# Nanobody mutations at the interface with Brochothrix AnsR

The target was the putative HTH-type transcriptional regulator AnsR from Brochothrix.

Target sequence: MEILKSLRQTTKLRQVDIANALGIARTTYAMYETGQRTPDKDMLMKLASFFEVSVDYLIGYESTPIEMSHLAENDLLDWYRLLPEADPADLQKLKKIWDIIKED

Starting nanobody, numbered sequentially along the chain: QVQLVESGGGLVQAGGSLRLSCAASGSISSFDGMGWYRQAPGKQREVVATSWSDGTIGYADSVKGRFTISRDNDKNTVDLQMNNLKPEDTADYYCRAFSYASYSLAETYWGQGTQVTVSS

Co-folded model of the target and the binder:
Amino acid sequence: MEILKSLRQTTKLRQVDIANALGIARTTYAMYETGQRTPDKDMLMKLASFFEVSVDYLIGYESTPIEMSHLAENDLLDWYRLLPEADPADLQKLKKIWDIIKED
Amino acid sequence: QVQLVESGGGLVQAGGSLRLSCAASGSISSFDGMGWYRQAPGKQREVVATSWSDGTIGYADSVKGRFTISRDNDKNTVDLQMNNLKPEDTADYYCRAFSYASYSLAETYWGQGTQVTVSS
């Protein structure tokens, strides 16, 4: 997973530092970075919480910006992600409704 | 929101021992893990020890065999027993909780820190 290398470089940690924190061998962690070994579900959760990112971000799903966290907490994120693909005429209608609601 | 409070820091002579404690306002069993970090003056923060909810424990190479991380579910604390202390262990020590907080977002909680000074 190339994303792990980028996250490690941002934190300026060595591979051994992360491996020690996770209770695994440095070579096992190195294989996660290169893709020679795939983390299981429990390891993905540890990696996500260790690096302060979502599991979706680690597995290559499009990142959810922090400013969108309220959408996720209210089950609106899936709906929001459909909007770029929606018919522009429908989006115009939604905007008009939104503008009316906001003025109240 | 979870609050973490560290205690047990202080001044100790080389070869001595200290026990740090991290009290949480929420149940520690609800986190993916808990950990101790440290930061010496002019250095980057480093991971010292971790205790994961699946029973996995991790230690930095520099502290293996000298430090022990443990959980106390009755007191709702995560403790770091530090033995055979050395001057290079001098740092601010921070408690961290690892949380998978919701949906696709991760949360992390930090304590305010406790100072450990090891004199030669």

All structures and mutational effects described here were inferred from computational predictions, and none was measured.

## Step 1

D32Y+D54E+G58F+T108S was applied to the starting binder. D32 (CDR1) grazed target M45 and S49, and G58 (CDR2) grazed target N20, A21 and G23. D54 (CDR2) formed a salt bridge with target K46, and T108 (CDR3) hydrogen-bonded to target E52.

Predicted binding was far weaker, and the starting design remained the running best. No reliable pose emerged. Crowding by the larger side chains was possible, but no single mutation could be blamed.

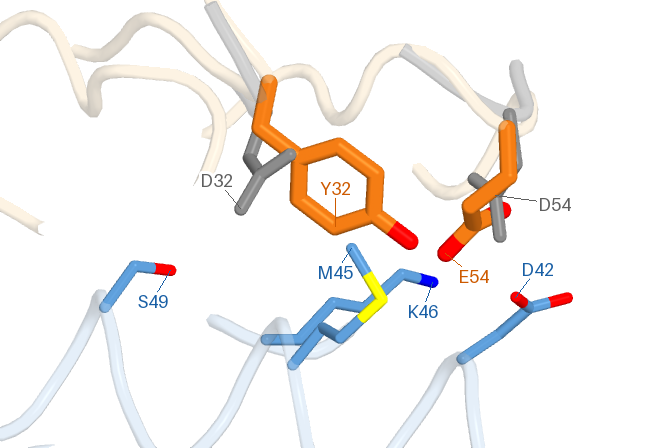
D32Y and D54E overlaid on the earlier pose, with old side chains gray, new ones orange, and target D42, M45, K46 and S49 blue. Only one of the repeated predictions is pictured each time, with dashes for its possible hydrogen bonds; a bond that most other predictions lack is treated as absent in the text.

## Step 2

D32F+Y100F+A101D+T108S changed D32 and T108 along with CDR3 residues Y100 and A101, neither of which touched the target consistently.

The modelled interface improved, and this variant became the running best. F32 packed against target M45 and K46, and F100 against target M45, A48 and V55. S108 kept the hydrogen bond to target E52 and added another through the backbone, while D101 found no stable partner. Nonpolar burial around M45 plausibly drove the gain.

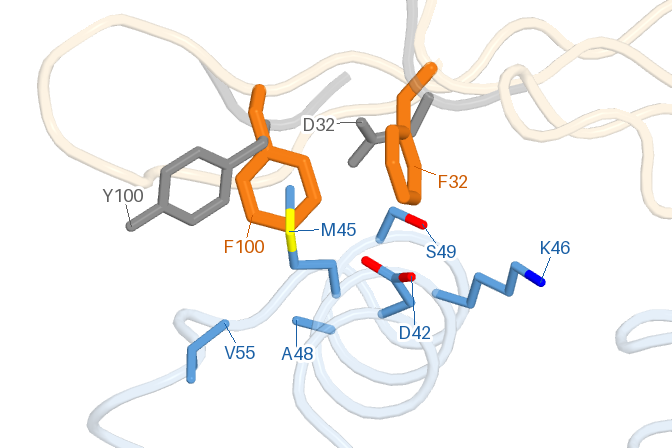
D32F and Y100F near target M45, K46, A48 and V55.

## Step 3

G58L+F98R+A106K altered G58, which skirted target N20 and G23, and two CDR3 residues. F98 lay against target S49 and F50, and A106 against target A48, S49 and E52.

The calculation strongly disfavored the combination, and it was dropped. The complex could not be modelled confidently. Long cationic side chains may have fitted poorly against this helix end, despite nearby target E52, or leucine may have crowded position 58.

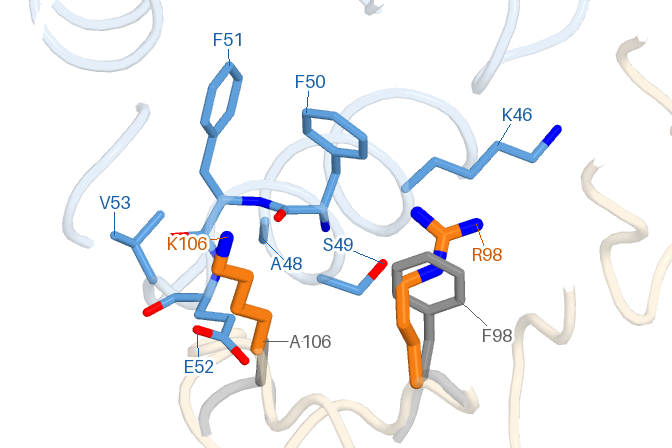
A106K and F98R overlaid on the earlier pose, near target S49, F50 and E52.

## Step 4

F98S+E107I removed the ring resting on target S49 and F50, and a CDR3 glutamate that brushed target E52.

Predicted binding was stronger, and both mutations entered the running best. S98 hydrogen-bonded to target S49, and I107 packed on target S69. Binder F32 and W52 also reached S49, and binder Y59 gained a backbone hydrogen bond with target N20. Reduced bulk at 98 or relief of charge repulsion at 107 could have contributed.

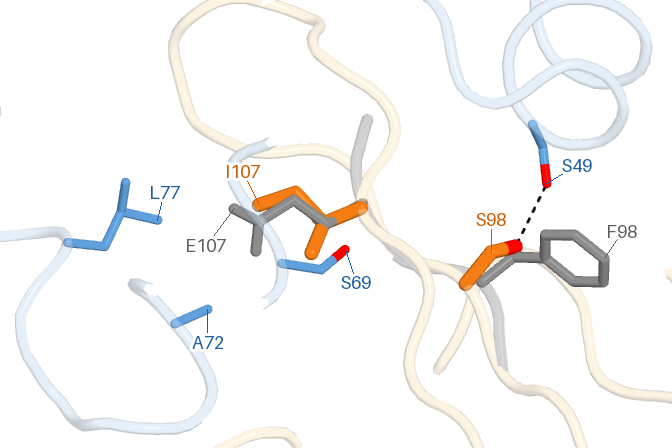
E107I and F98S near target S49 and S69, with the old binder overlaid on the new pose.

## Step 5

F32D+D101A+S104G+I107E affected four contacting residues. F32 packed on target M45, K46 and S49, D101 now formed a salt bridge with target R81, S104 shared a backbone hydrogen bond with target V55, and I107 touched target S69.

The modelled interface deteriorated sharply, so the running best stood. D32 hydrogen-bonded to target S49, but the other three positions kept marginal contact at most. The single polar bond probably could not replace the lost packing and pairing.

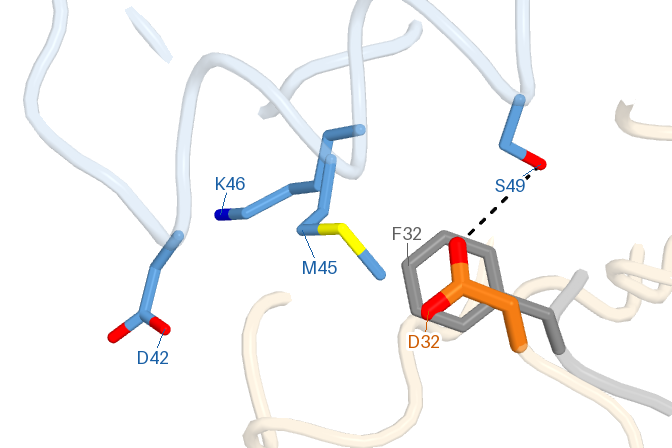
F32D near target M45, K46 and S49.

## Step 6

In W52V+G58S+F100L, the CDR2 residue W52 had hydrogen-bonded to the backbone of target A21 and packed on target K46 and S49. G58 had lain at the edge of target N20, A21 and G23, and F100 had covered target M45, A48 and S49.

The set was predicted to impair binding severely and was discarded. No dependable pose was found. Valine lacks both the broad face and the NH donor of tryptophan, a plausible but unisolated cause.

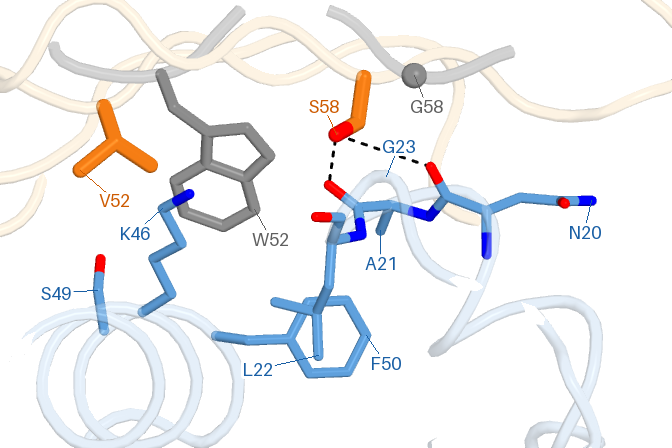
W52V and G58S near target N20, A21, G23 and K46.

## Step 7

F32D+F100Y reverted the two phenylalanines that packed around target M45 and S49.

Predicted binding fell steeply, and the running best was retained. Y100 still packed there and hydrogen-bonded to the backbone of target M45 and S49, whereas D32 made only glancing contact. As in step 5, the result suggested that a short, charged side chain at 32 covered this patch poorly, although the added hydroxyl at 100 may also have cost something.

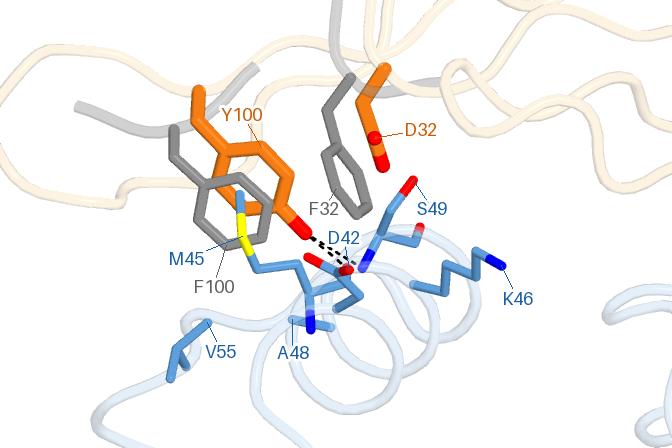
F100Y and F32D near target M45, K46, A48 and S49.

## Step 8

S98M+S102R replaced the serine hydrogen-bonded to target S49 and a CDR3 serine with no regular partner.

Predicted binding was essentially unchanged, and neither mutation was carried forward. M98 packed on target S49, while R102 made no lasting contact. Binder R96 regained a hydrogen bond to the backbone of target F50, but binder T50 lost its bond to target A21. These exchanges appeared to balance.

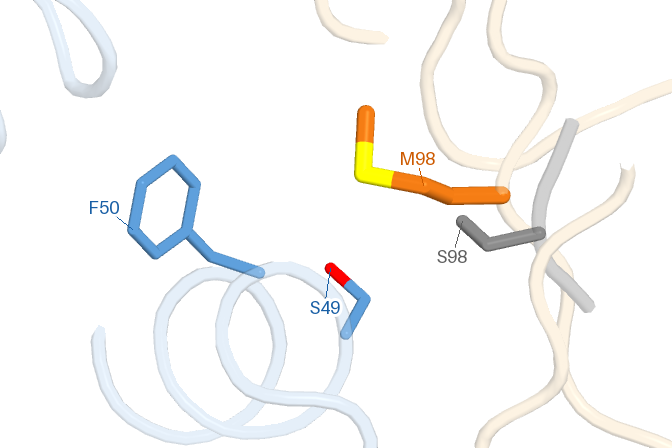
S98M near target S49 and F50.

## Step 9

W52T+S98F+L105Q+I107Y changed W52, which bridged target A21, K46 and S49, and S98, which bonded to S49. In CDR3, L105 had rested on target S54 and M68, and I107 on target S69.

The variant was heavily disfavored by the calculation and set aside. Its placement on the target was uncertain. Removing the tryptophan was again a candidate explanation, confounded by the CDR3 mutations.

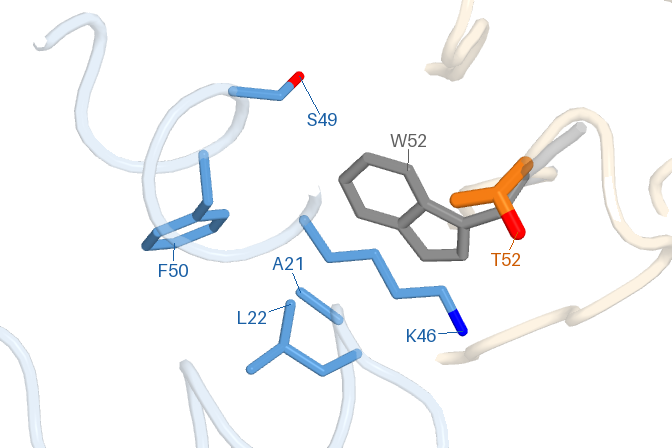
W52T overlaid on the earlier pose, near target A21, L22 and K46.

## Step 10

I57T+S98E+S104G+L105R involved I57 (CDR2), which grazed target G23, and S98, bonded to target S49. S104 had paired with the backbone of target V55, and L105 had packed on target S54 and M68.

The modelled interface deteriorated, and the running best was kept. T57 remained peripheral and E98 preserved a hydrogen bond to S49, but G104 and R105 only skimmed the target. Loosening of this CDR3 segment, including the lost leucine packing, was a likely reason.

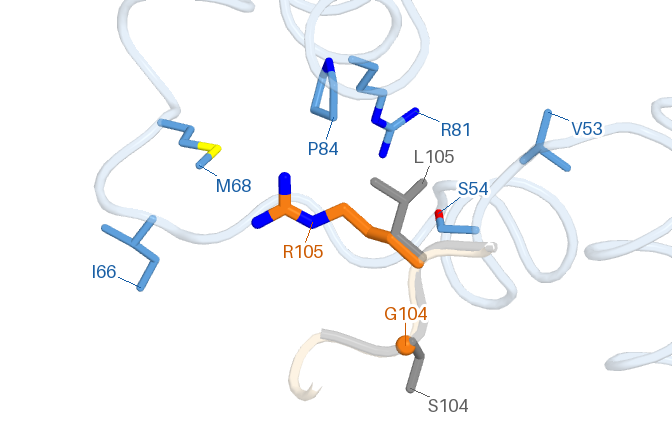
L105R and S104G near target V53, S54 and M68.

## Step 11

S98M+A106G changed S98, still bonded to target S49, and A106, now only loosely adjacent to target A48, S49, E52 and V53.

The pair was predicted to improve binding and became the running best. M98 packed on S49, G106 formed a backbone-to-backbone hydrogen bond with V53, and binder L105 packed on V53. Binder R96 engaged target F50. Because S98M had brought no gain alongside S102R, A106G was the likelier contributor, perhaps by letting the two backbones approach.

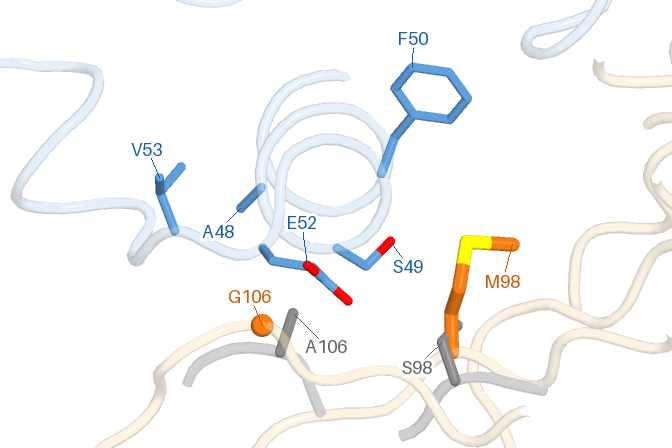
A106G and S98M near target S49, F50, E52 and V53.

## Step 12

F32Y+L105G+G106A altered the ring on target M45 and K46, the leucine on target V53, and the glycine paired with the V53 backbone.

Predicted binding was much weaker, and the mutations were not kept. Y32 retained its packing and hydrogen-bonded to the backbone of target D42. However, G105 lost contact, A106 lay on target E52 without the V53 bond, and binder R96 lost its salt bridge to E52. The damage therefore seemed to lie mainly in CDR3.

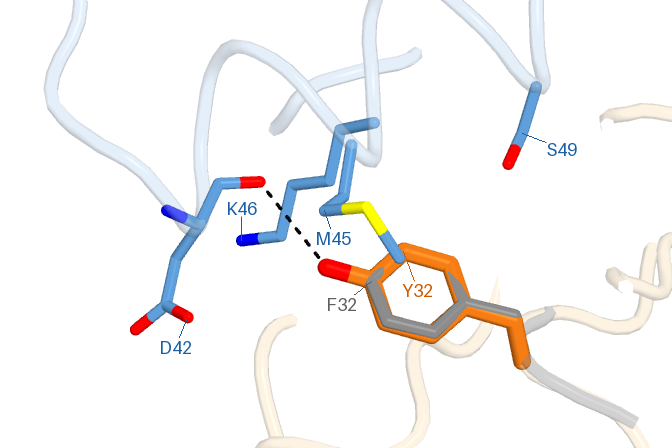
F32Y near target D42, M45 and K46, with the old binder overlaid on the new pose.

## Step 13

M98L+G106A modified the methionine on target S49 and the glycine bonded to target V53.

The modelled interface deteriorated markedly, leaving the running best in place. L98 still packed on S49, while A106 pressed on target S49 and E52 and lacked the V53 bond. Binder R96 no longer packed on target F50. The alanine methyl may have held the backbones apart, though branching at 98 could also have mattered.

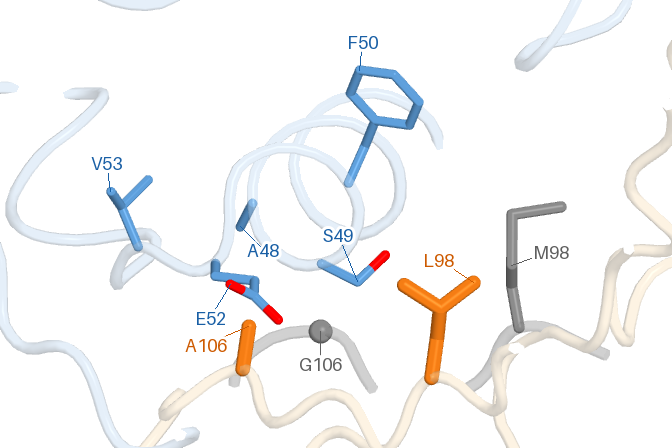
G106A and M98L near target S49, F50, E52 and V53.

## Step 14

F100S+I107H replaced the ring covering target M45, A48 and S49, and an isoleucine that by now only brushed target E52.

The calculation disfavored this pair, which was not adopted. H107 was similarly peripheral, while S100 retained just a faint contact with M45. Loss of the aromatic packing was the simplest explanation.

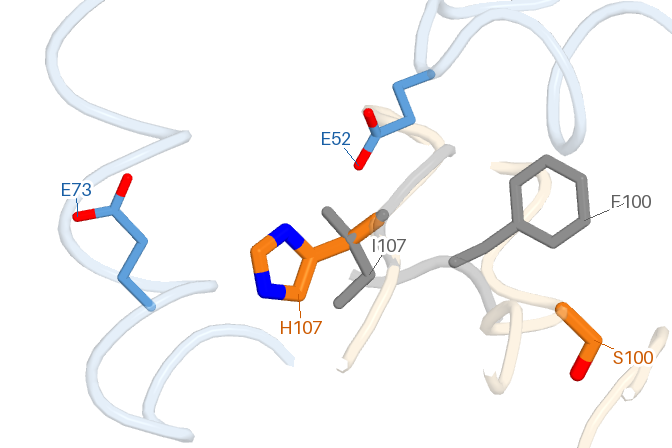
F100S and I107H with target E52 and E73, the old binder overlaid on the new pose.

## Step 15

D54V+S104T changed D54, which formed a salt bridge with target K46 but also lay near the like-charged target D42. S104 lightly touched target V53, S54 and V55.

Predicted binding was weaker, and the running best was unchanged. V54 packed on D42, and T104 stayed marginal. The salt bridge was probably worth more than relief of the repulsion.

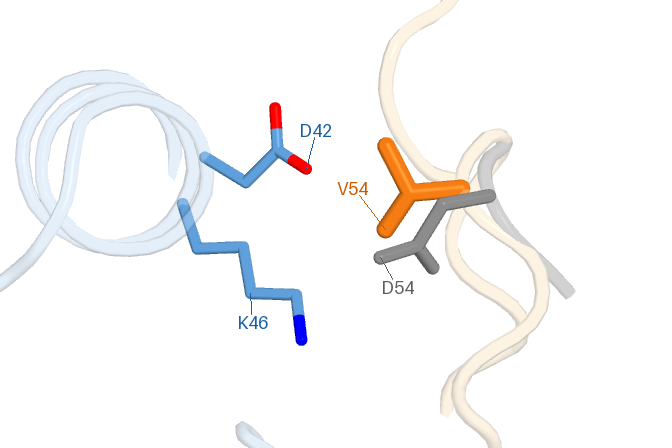
D54V near target D42 and K46, with the old binder overlaid on the new pose.

## Step 16

Y103H+S104T altered CDR3 residue Y103, which grazed target P84, and S104, at the margin of target V53, S54 and V55.

The modelled interface was about as good as before, and the running best was not replaced. H103 had no persistent contact, and T104 remained peripheral. The apparent tolerance of S104T pointed to D54V as the liability in step 15.

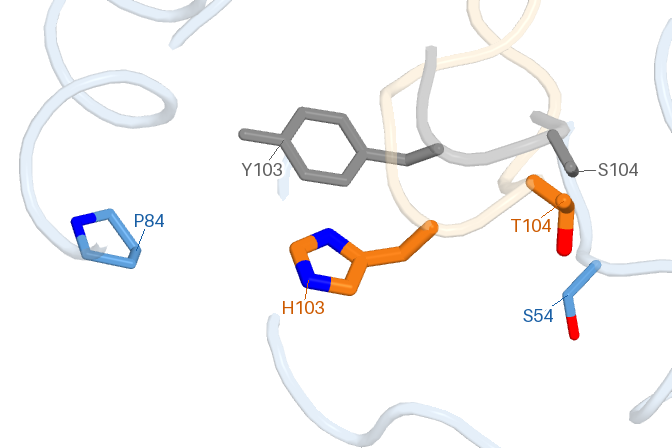
Y103H and S104T near target S54 and P84.

## Step 17

F32L+I57L+S104G changed F32, packed on target M45 and K46, together with I57 and S104, which skimmed target G23 and target V53 to V55, respectively.

The calculation favored this variant, making it the running best. Each new residue kept much the same contacts, and binder T50 recovered its hydrogen bond to the backbone of target A21. The contacts did not clearly explain the gain, but they indicated that position 32 need not be aromatic.

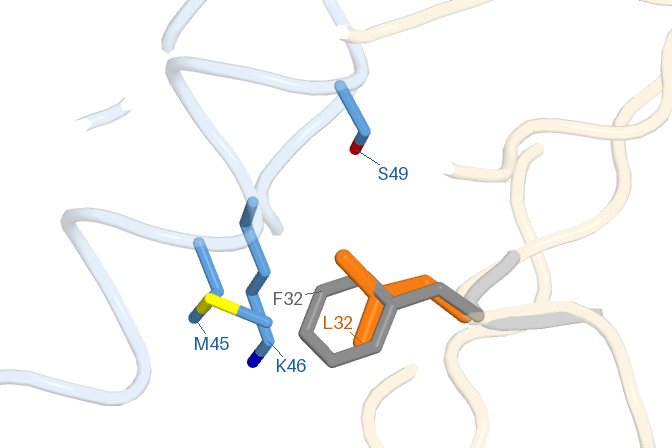
F32L near target M45, K46 and S49, with the old binder overlaid on the new pose.

## Step 18

W52R+S102G+Y103F+G106T altered W52, bonded to target A21 and packed on target L22 and K46, and S102, which grazed target D78. Y103 now packed on target A72 and L77, and G106 paired with target V53.

These mutations were predicted to impair binding greatly and were rejected. No credible pose was obtained. Arginine could have repelled K46, and threonine could have obstructed the backbone pairing, but their effects were not separable.

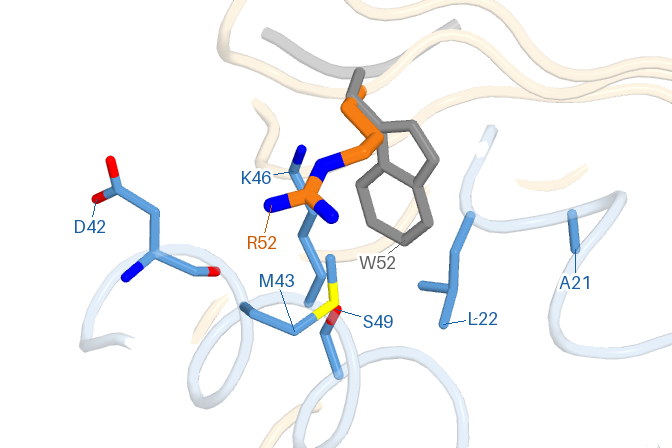
W52R overlaid on the earlier pose, near target A21, L22 and K46.

## Resulting design and target preferences

The best design overall came from step 17 and carried D32L+I57L+F98M+Y100F+A101D+S104G+A106G+E107I+T108S. Its predicted binding was far stronger than that of the start, with a confidently modelled interface.

Final sequence: QVQLVESGGGLVQAGGSLRLSCAASGSISSFLGMGWYRQAPGKQREVVATSWSDGTLGYADSVKGRFTISRDNDKNTVDLQMNNLKPEDTADYYCRAMSFDSYGLGISYWGQGTQVTVSS

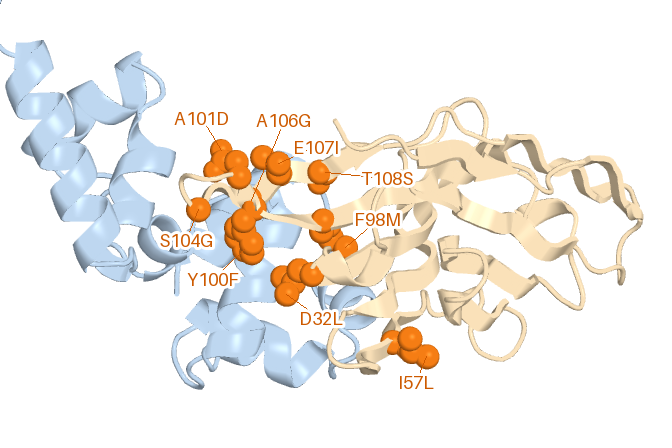
The final complex, with the target pale blue, the binder pale orange, and side chains that differ from the start as orange spheres.

The predictions favored nonpolar cover for the target helix spanning M45 to F50: leucine or phenylalanine at binder position 32, phenylalanine at 100, and methionine at 98, where serine also served. In CDR2, they favored W52 against target A21, L22 and K46, and the acidic D54 paired with K46. Binder T50, T56, Y59 and D61 added hydrogen bonds to target N20, A21 and K46.

Along the target loop at E52 and V53, the preferred arrangement combined the R96 salt bridge and S108 hydrogen bond to E52 with L105 packing and G106 backbone pairing at V53.

The calculations argued against aspartate at 32, losing the ring at 100 or the charge at 54, replacing W52, G58 or L105, and restoring a side chain at 106 once glycine had paired with the target. Because mutations were always tested in combination, these preferences remained inferences from recurring patterns.